Minibinder design against Moraxella ThiS

The site on the thiamine biosynthesis protein ThiS from Moraxella posed a mixed chemical problem. Hydrophobic side chains lay among acidic groups and polar backbone, so a binder had to cover a greasy surface without leaving buried polar atoms unpaired. Every structure and effect described here was predicted, and none was measured.

Target sequence: MIDKKTIQFTLNDKPFDCQMGTSVAEIVTKITDSENVAVALNEHILSQDDWSKIIKPNDTMLIFGAIAGG

Starting binder, 84 residues: SERERREKREVMRELTRLFRKKGISPRNDVEGMKKLLVEALVEEFGVDEEQAAEEVEALSDKRVERLIVHYMRVKIREMRRAAA

Structure prediction before any mutation:
């Protein structure tokens, strides 16, 4: 396995590390099992088709609805 | 720039028209924008309403405005394409 560089971005106002080349979809799947979520990247709400976008260093990401009620 | 301000005014006018169609009467008020953002999260993305309200309320006023303006620009483009 080729070792990839780790980058840092902001997720819900907290620093979050991921490997370079990680998509929005991969982050969402890591954070929640819910399909009833919305994502904003750099203050743009994404359609689900846009979840293939690759996270860049210092991106700001918001996930709404990620916390399961229990 | 002056072009950006003109575009924002257009967005706010379309926002108001959409609010009235849905029975909502915001007035460039952050509270109205928060209500709209919550409704978009619930209606378009299925986010739980109580959770959406809590998460939107935690956002700064400036971030709420940026999210709504960008969201409405997309919606206006979609409405114009559908009307063609």
């Amino acid at each position: 396995m080729i070792d990839k560089k780790t980058i840092q971005f902001t997720l819900n106002d907290k620093p979050f590390d991921c490997q370079m080349g990680t998509s929005v979809a991969e982050i969402v799947t890591k954070i929640t099992d819910s399909e009833n979520v919305a994502v904003a990247l750099n203050e743009h709400i994404l359609s689900q088709d846009d979840w293939s976008k690759i996270i860049k260093p210092n991106d700001t990401m918001l996930i709404f609805g990620a916390i399961a009620g229990g | 720039s002056e072009r950006e301000r003109r575009e924002k005014r257009e967005v706010m006018r379309e926002l108001t028209r959409l609010f009235r169609k849905k029975g909502i009467s915001p007035r460039n008020d952050v509270e109205g924008m928060k209500k709209l953002l919550v409704e978009a999260l619930v209606e378009e993305f299925g986010v739980d309403e109580e959770q959406a309200a809590e998460e939107v309320e935690a956002l700064s006023d400036k971030r709420v405005e940026r999210l709504i303006v960008h969201y409405m620009r997309v919606k206006i483009r979609e409405m114009r394409r559908a009307a063609a």

In the starting model, binder helices 2 and 3 covered the target's Ala38, Ile45 and Phe64, while helix 4 faced its Asp13, Glu43 and His44. Each round applied script-chosen edits to the incumbent, the best design so far. Residues belong to the binder unless assigned to the target.

Round 1. As a result of L41K/E55Q/Y71F, much predicted affinity was lost. The binder sat differently: positions 41 and 55 left target Phe64, the hydrogen bond to target Gly65 disappeared, and position 71 left target Ile45. A charged lysine probably suited the aromatic surface poorly, though no edit was isolated. The starting design remained the incumbent.

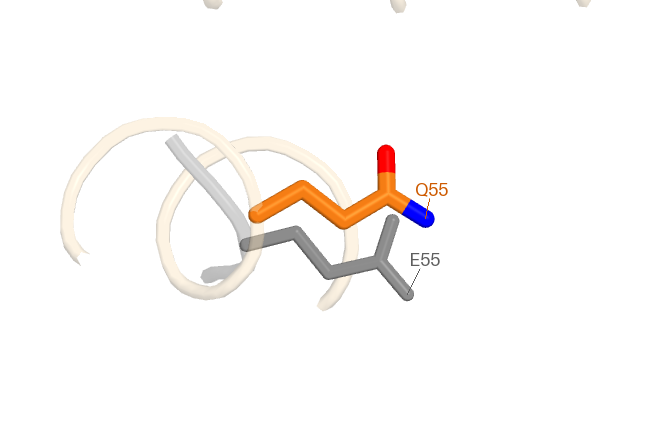
E55Q, with the old binder laid onto the new pose, the old side chain gray and the new orange; target residues, otherwise blue, are too distant to appear. Here and below, any dashes link polar atoms that lie close in one sampled model; a bond that most other predictions lack is treated as absent in the text.

Round 2. After F19I/E55Q/H70N, predicted affinity was higher. On helix 3, Gln55 kept glutamate's contacts with target Phe64 and Gly65 and added a hydrogen bond to the backbone of target Ile63. An amide can donate as well as accept, which may have helped. Asn70 on helix 4 preserved the bond to the target's Glu43 backbone, and position 19 stayed off the interface. All three edits were carried forward.

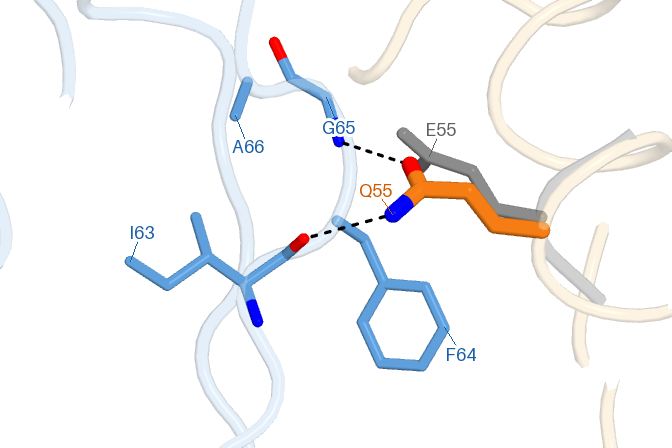
E55Q beside target Ile63, Phe64 and Gly65.

Round 3. Of the incumbent and the A40V/E50G/L67I variant, the better predicted binder was the variant. Leu67 on helix 4 had met target Glu43, whereas isoleucine also reached target Ile45, which Val40 now grazed. Position 50 made no lasting contact. Fuller coverage of the hydrophobic patch was a plausible cause, and this variant became the incumbent.

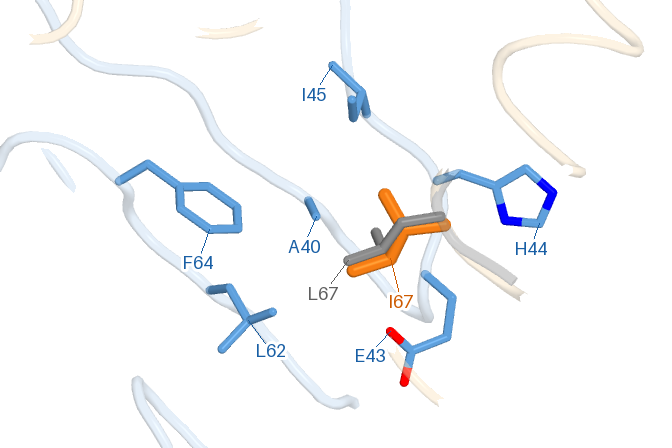
L67I among target Glu43, Ile45 and Leu62.

Round 4. Computed affinity following G46T/V47N/R63L turned out far lower, and the edits were dropped. Loop residues Thr46 and Asn47 formed hydrogen bonds to target Asn36, but Val47's contact with target Phe64 vanished, as did Arg63's salt bridges to target Asp13 and Glu43. The new polar contacts apparently did not repay what was given up.

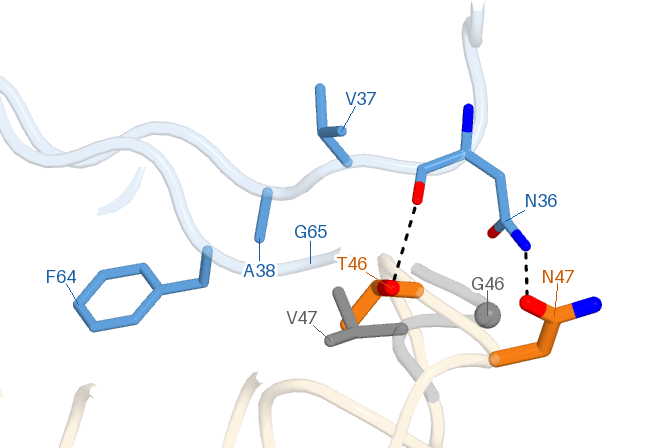
V47N and G46T near target Asn36, Val37 and Phe64.

Round 5. As a result of P26G/E49P/I67L, predicted affinity was lost, so the incumbent stayed. Restoring leucine removed the contact with target Ile45, consistent with round 3. Positions 26 and 49 lay off the interface, although a proline in helix 3 could have mattered indirectly.

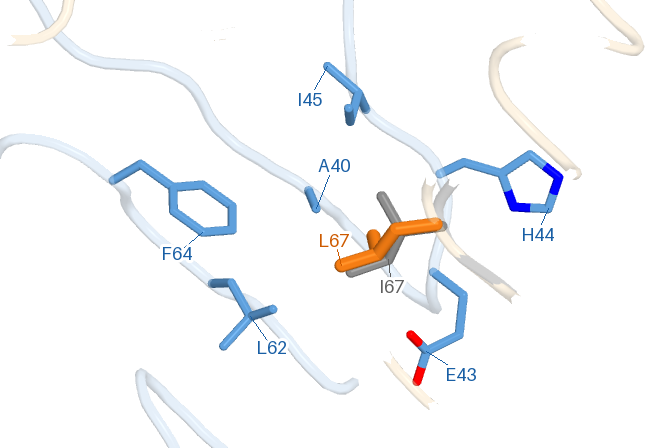
I67L among target Glu43, Ile45 and Leu62.

Round 6. After G46P/Q51E/I67F, modelled affinity was much lower, and nothing was kept. Phe67 spread onto target Ala40, Leu62 and Phe64, but Leu59 lost the latter two and Val47 lost target Phe64. The ring may have crowded out its neighbours. Pro46 leaned on target Asn36, and position 51 moved from target Gly65 to target Ile67.

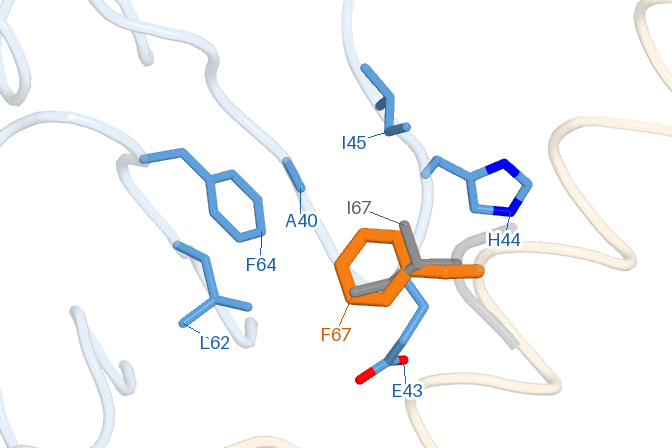
I67F with target Ala40, Ile45, Leu62 and Phe64.

Round 7. Between the incumbent and the Q55V/R66I/N70Y variant, the better predicted binder was by far the incumbent. The variant could not be placed reliably, so its contacts were unknown. It lacked the amides that had bonded to the target backbone at Ile63, Gly65 and Glu43, a possible reason.

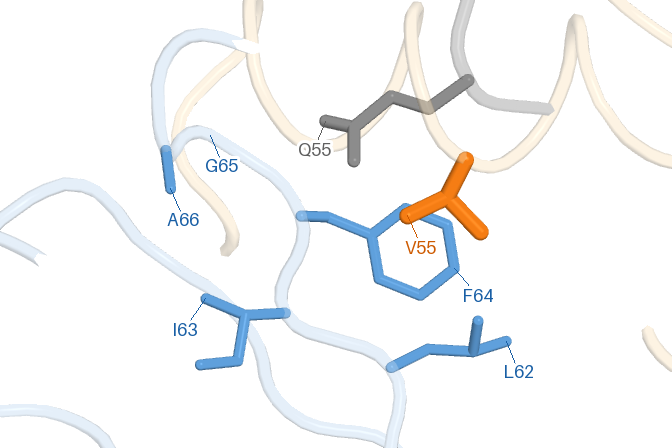
Q55V laid onto the earlier pose, beside target Ile63, Phe64 and Gly65.

Round 8. Predicted affinity following Q51Y/Q55T/R63I turned out far lower, leaving the incumbent in place. Thr55 still met target Phe64 but made no backbone hydrogen bonds, probably being too short, and position 63 lost its salt bridges. Tyr51's added contact with target Ala66 and a new Arg66 bridge to target Glu43 evidently fell short of compensating.

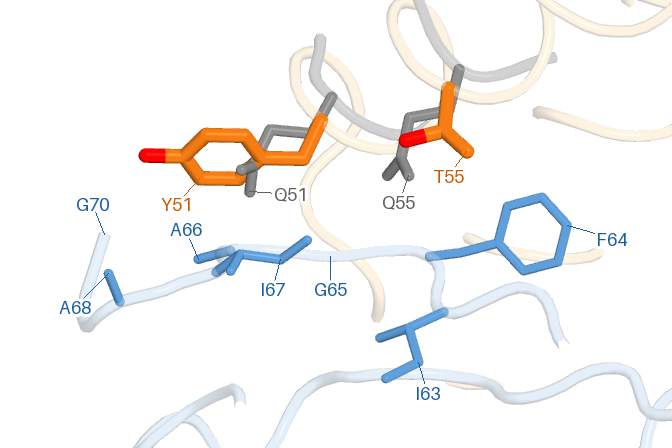
Q55T and Q51Y along target Ile63 to Ala68.

Round 9. As a result of L41Y/F45S/N70D, predicted affinity fell sharply, no dependable pose emerged, and the variant was discarded. Serine removed the helix 2 ring that had covered target Ala38 and Ile45. Tyr41 added a hydroxyl where leucine had met target Phe64, and Asp70 risked repelling target Glu43. Any of these could have contributed.

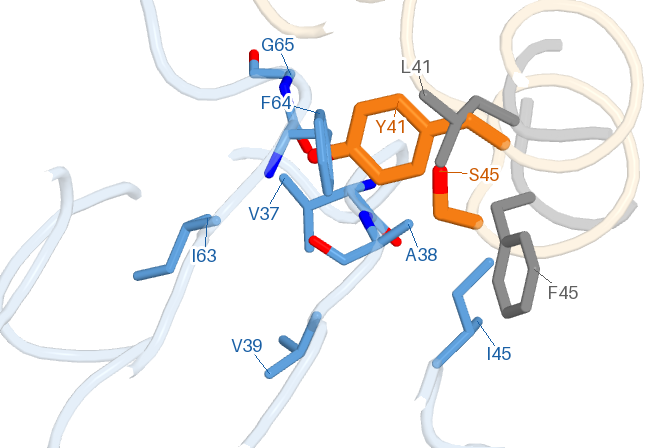
F45S and L41Y laid onto the earlier pose, near target Ala38, Ile45 and Phe64.

Round 10. After L37M/L41N/N70V, computed affinity was far lower, and the incumbent stood. The binding geometry was again uncertain. Asn41 was presumably a poor partner for target Phe64, and valine's side chain could not replace Asn70's hydrogen bond. Leu37 had only brushed target Ile45.

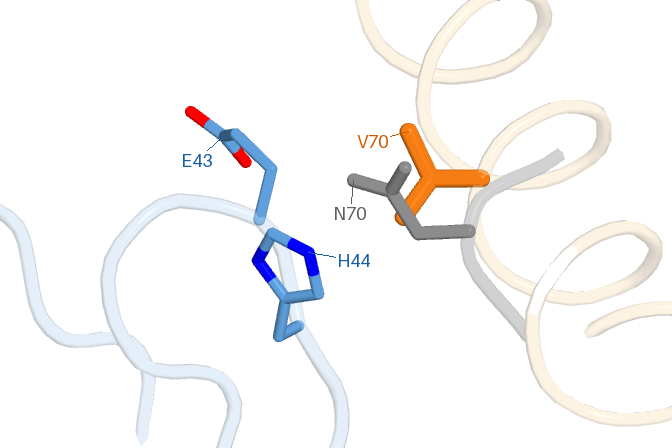
N70V laid onto the earlier pose, beside target Glu43 and His44.

Round 11. Of the incumbent and the L37M/Q51M/Q55L variant, the incumbent was expected to bind better. Met37 reached target Phe64, and Met51 stayed against target Gly65. Leu55 retained the contact with target Phe64 but lost the backbone hydrogen bonds, suggesting that hydrophobic contact could not substitute for them.

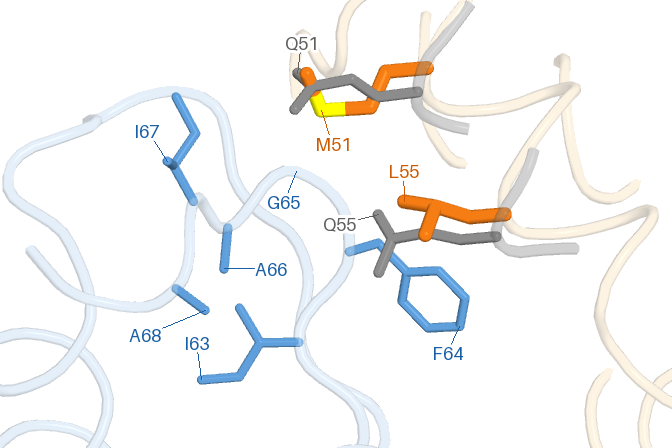
Q55L and Q51M along target Ile63 to Ala68.

Round 12. Predicted affinity following T16H/Y71H/I76V turned out essentially unchanged, and the edits were not adopted. His71 on helix 4 rested against target Ile45, which tyrosine had only skimmed, without evident benefit. Positions 16 and 76 remained off the interface.

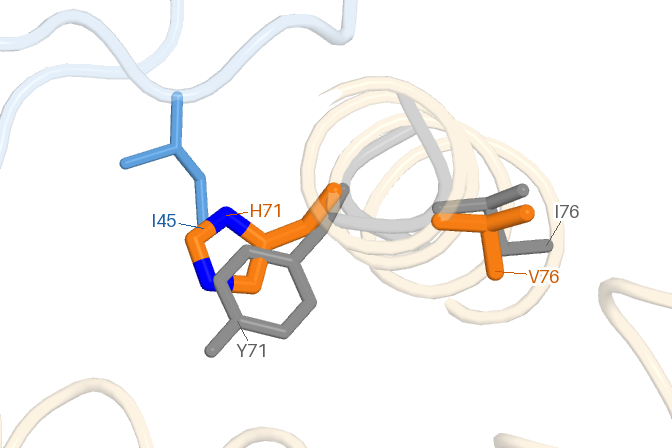
Y71H and I76V, shown with target Ile45.

Round 13. As a result of V47W/V56F/R63Y, much modelled affinity was lost, and the incumbent was retained. No trustworthy complex was found. Both valines had lain by target Phe64, where large rings may not have fitted, and tyrosine could not reproduce Arg63's salt bridges.

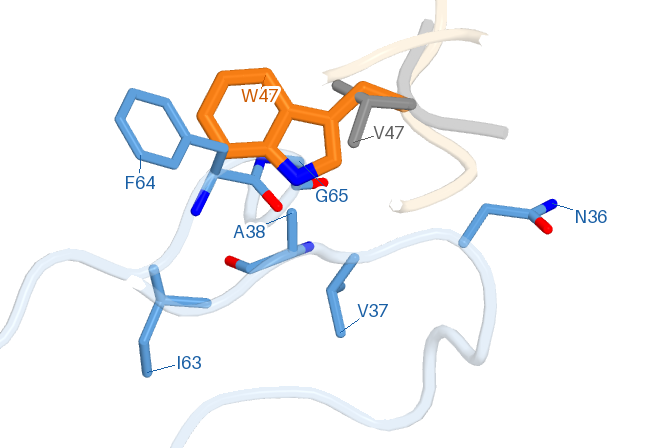
V47W laid onto the earlier pose, near target Val37, Ala38 and Phe64.

Round 14. After L41F/Q55E/R63L, predicted affinity was about the same, so the incumbent stayed. Phe41 extended from target Phe64 to target Ala38 and Ile45. Glu55 lost the bond to target Ile63 but held that to target Gly65. Leu63 gave up the salt bridges, while Arg66 formed one with target Glu43. Gains may have balanced losses, and the tolerance of R63L here cast suspicion on round 4's loop edits.

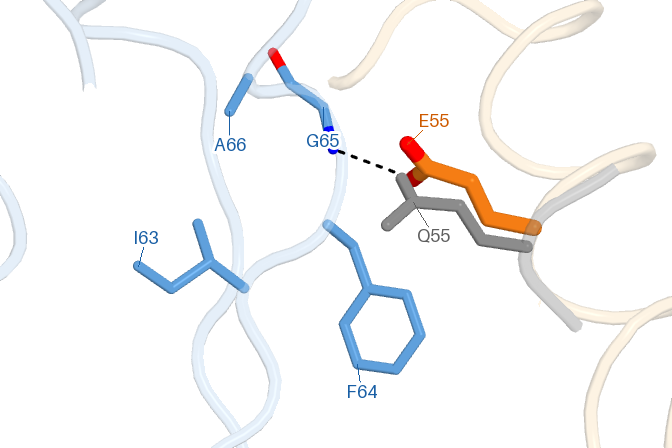
Q55E beside target Ile63, Phe64 and Gly65.

Round 15. Of the incumbent and the Q51A/Q55E/R63M variant, neither was the clearly better predicted binder, and nothing was adopted. Ala51 left the interface, and Glu55 again bonded only to target Gly65. Met63 lay against target Glu43 and Leu62 as Arg66 took over the pairing with that glutamate. Gln51 and Arg63 thus appeared replaceable.

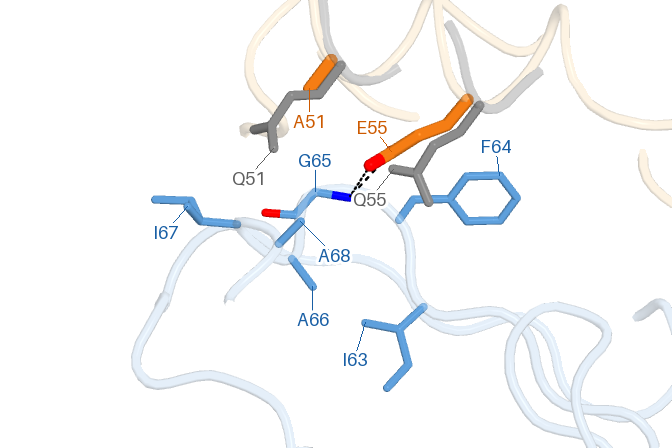
Q55E and Q51A along target Ile63 to Ala68.

Round 16. Computed affinity following F45L/Q51K/Q55F turned out lower, and the variant was set aside. Leu45 kept target Ala38 but lost target Ile45, and Lys51 only grazed target Gly65. Phe55 spread over target Asn12, Leu62, Ile63 and Phe64 without hydrogen bonding, while Val47 and Leu59 lost target Phe64. As in round 6, a large ring may have displaced useful contacts.

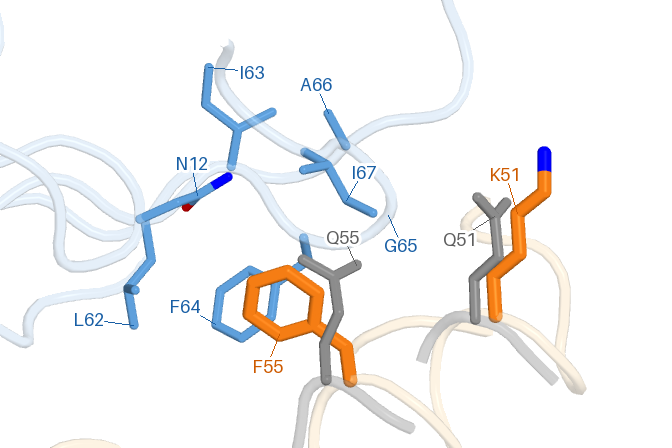
Q55F and Q51K near target Asn12 and Leu62 to Ile67.

The best design came from round 3 and carried F19I/A40V/E50G/E55Q/L67I/H70N. It was predicted to bind far better than the start, with a confidently modelled interface.

Final sequence: SERERREKREVMRELTRLIRKKGISPRNDVEGMKKLLVEVLVEEFGVDEGQAAEQVEALSDKRVERIIVNYMRVKIREMRRAAA

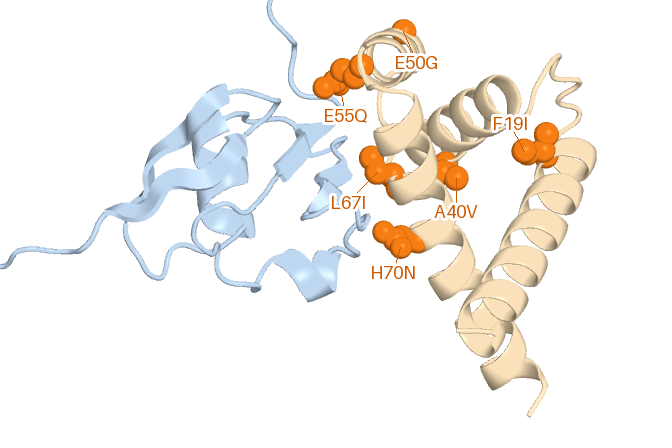
The final complex, with the target pale blue, the binder pale orange and side chains that differ from the start as orange spheres.

Because edits always came in groups, the preferences of individual positions remained inferences. The predictions favored a closely fitted hydrophobic cover: Leu41, Val47 and Leu59 around target Phe64, Phe45 over target Ala38 and Ile45, and the binder's Ile67 also reaching target Ile45. Phenylalanine was tolerated at position 41.

Beside that cover, they favored side chains that hydrogen bond to the target backbone: Gln55 to target Ile63 and Gly65, with glutamate tolerated, and Asn70 to target Glu43. Arg63 paired with the target's acids, but leucine or methionine could stand in when Arg66 bridged to target Glu43. The predictions argued against polar residues at binder positions 41, 45 and 47, large rings at 47, 55, 56 and 67, and any residue at 55 unable to bond to the target backbone.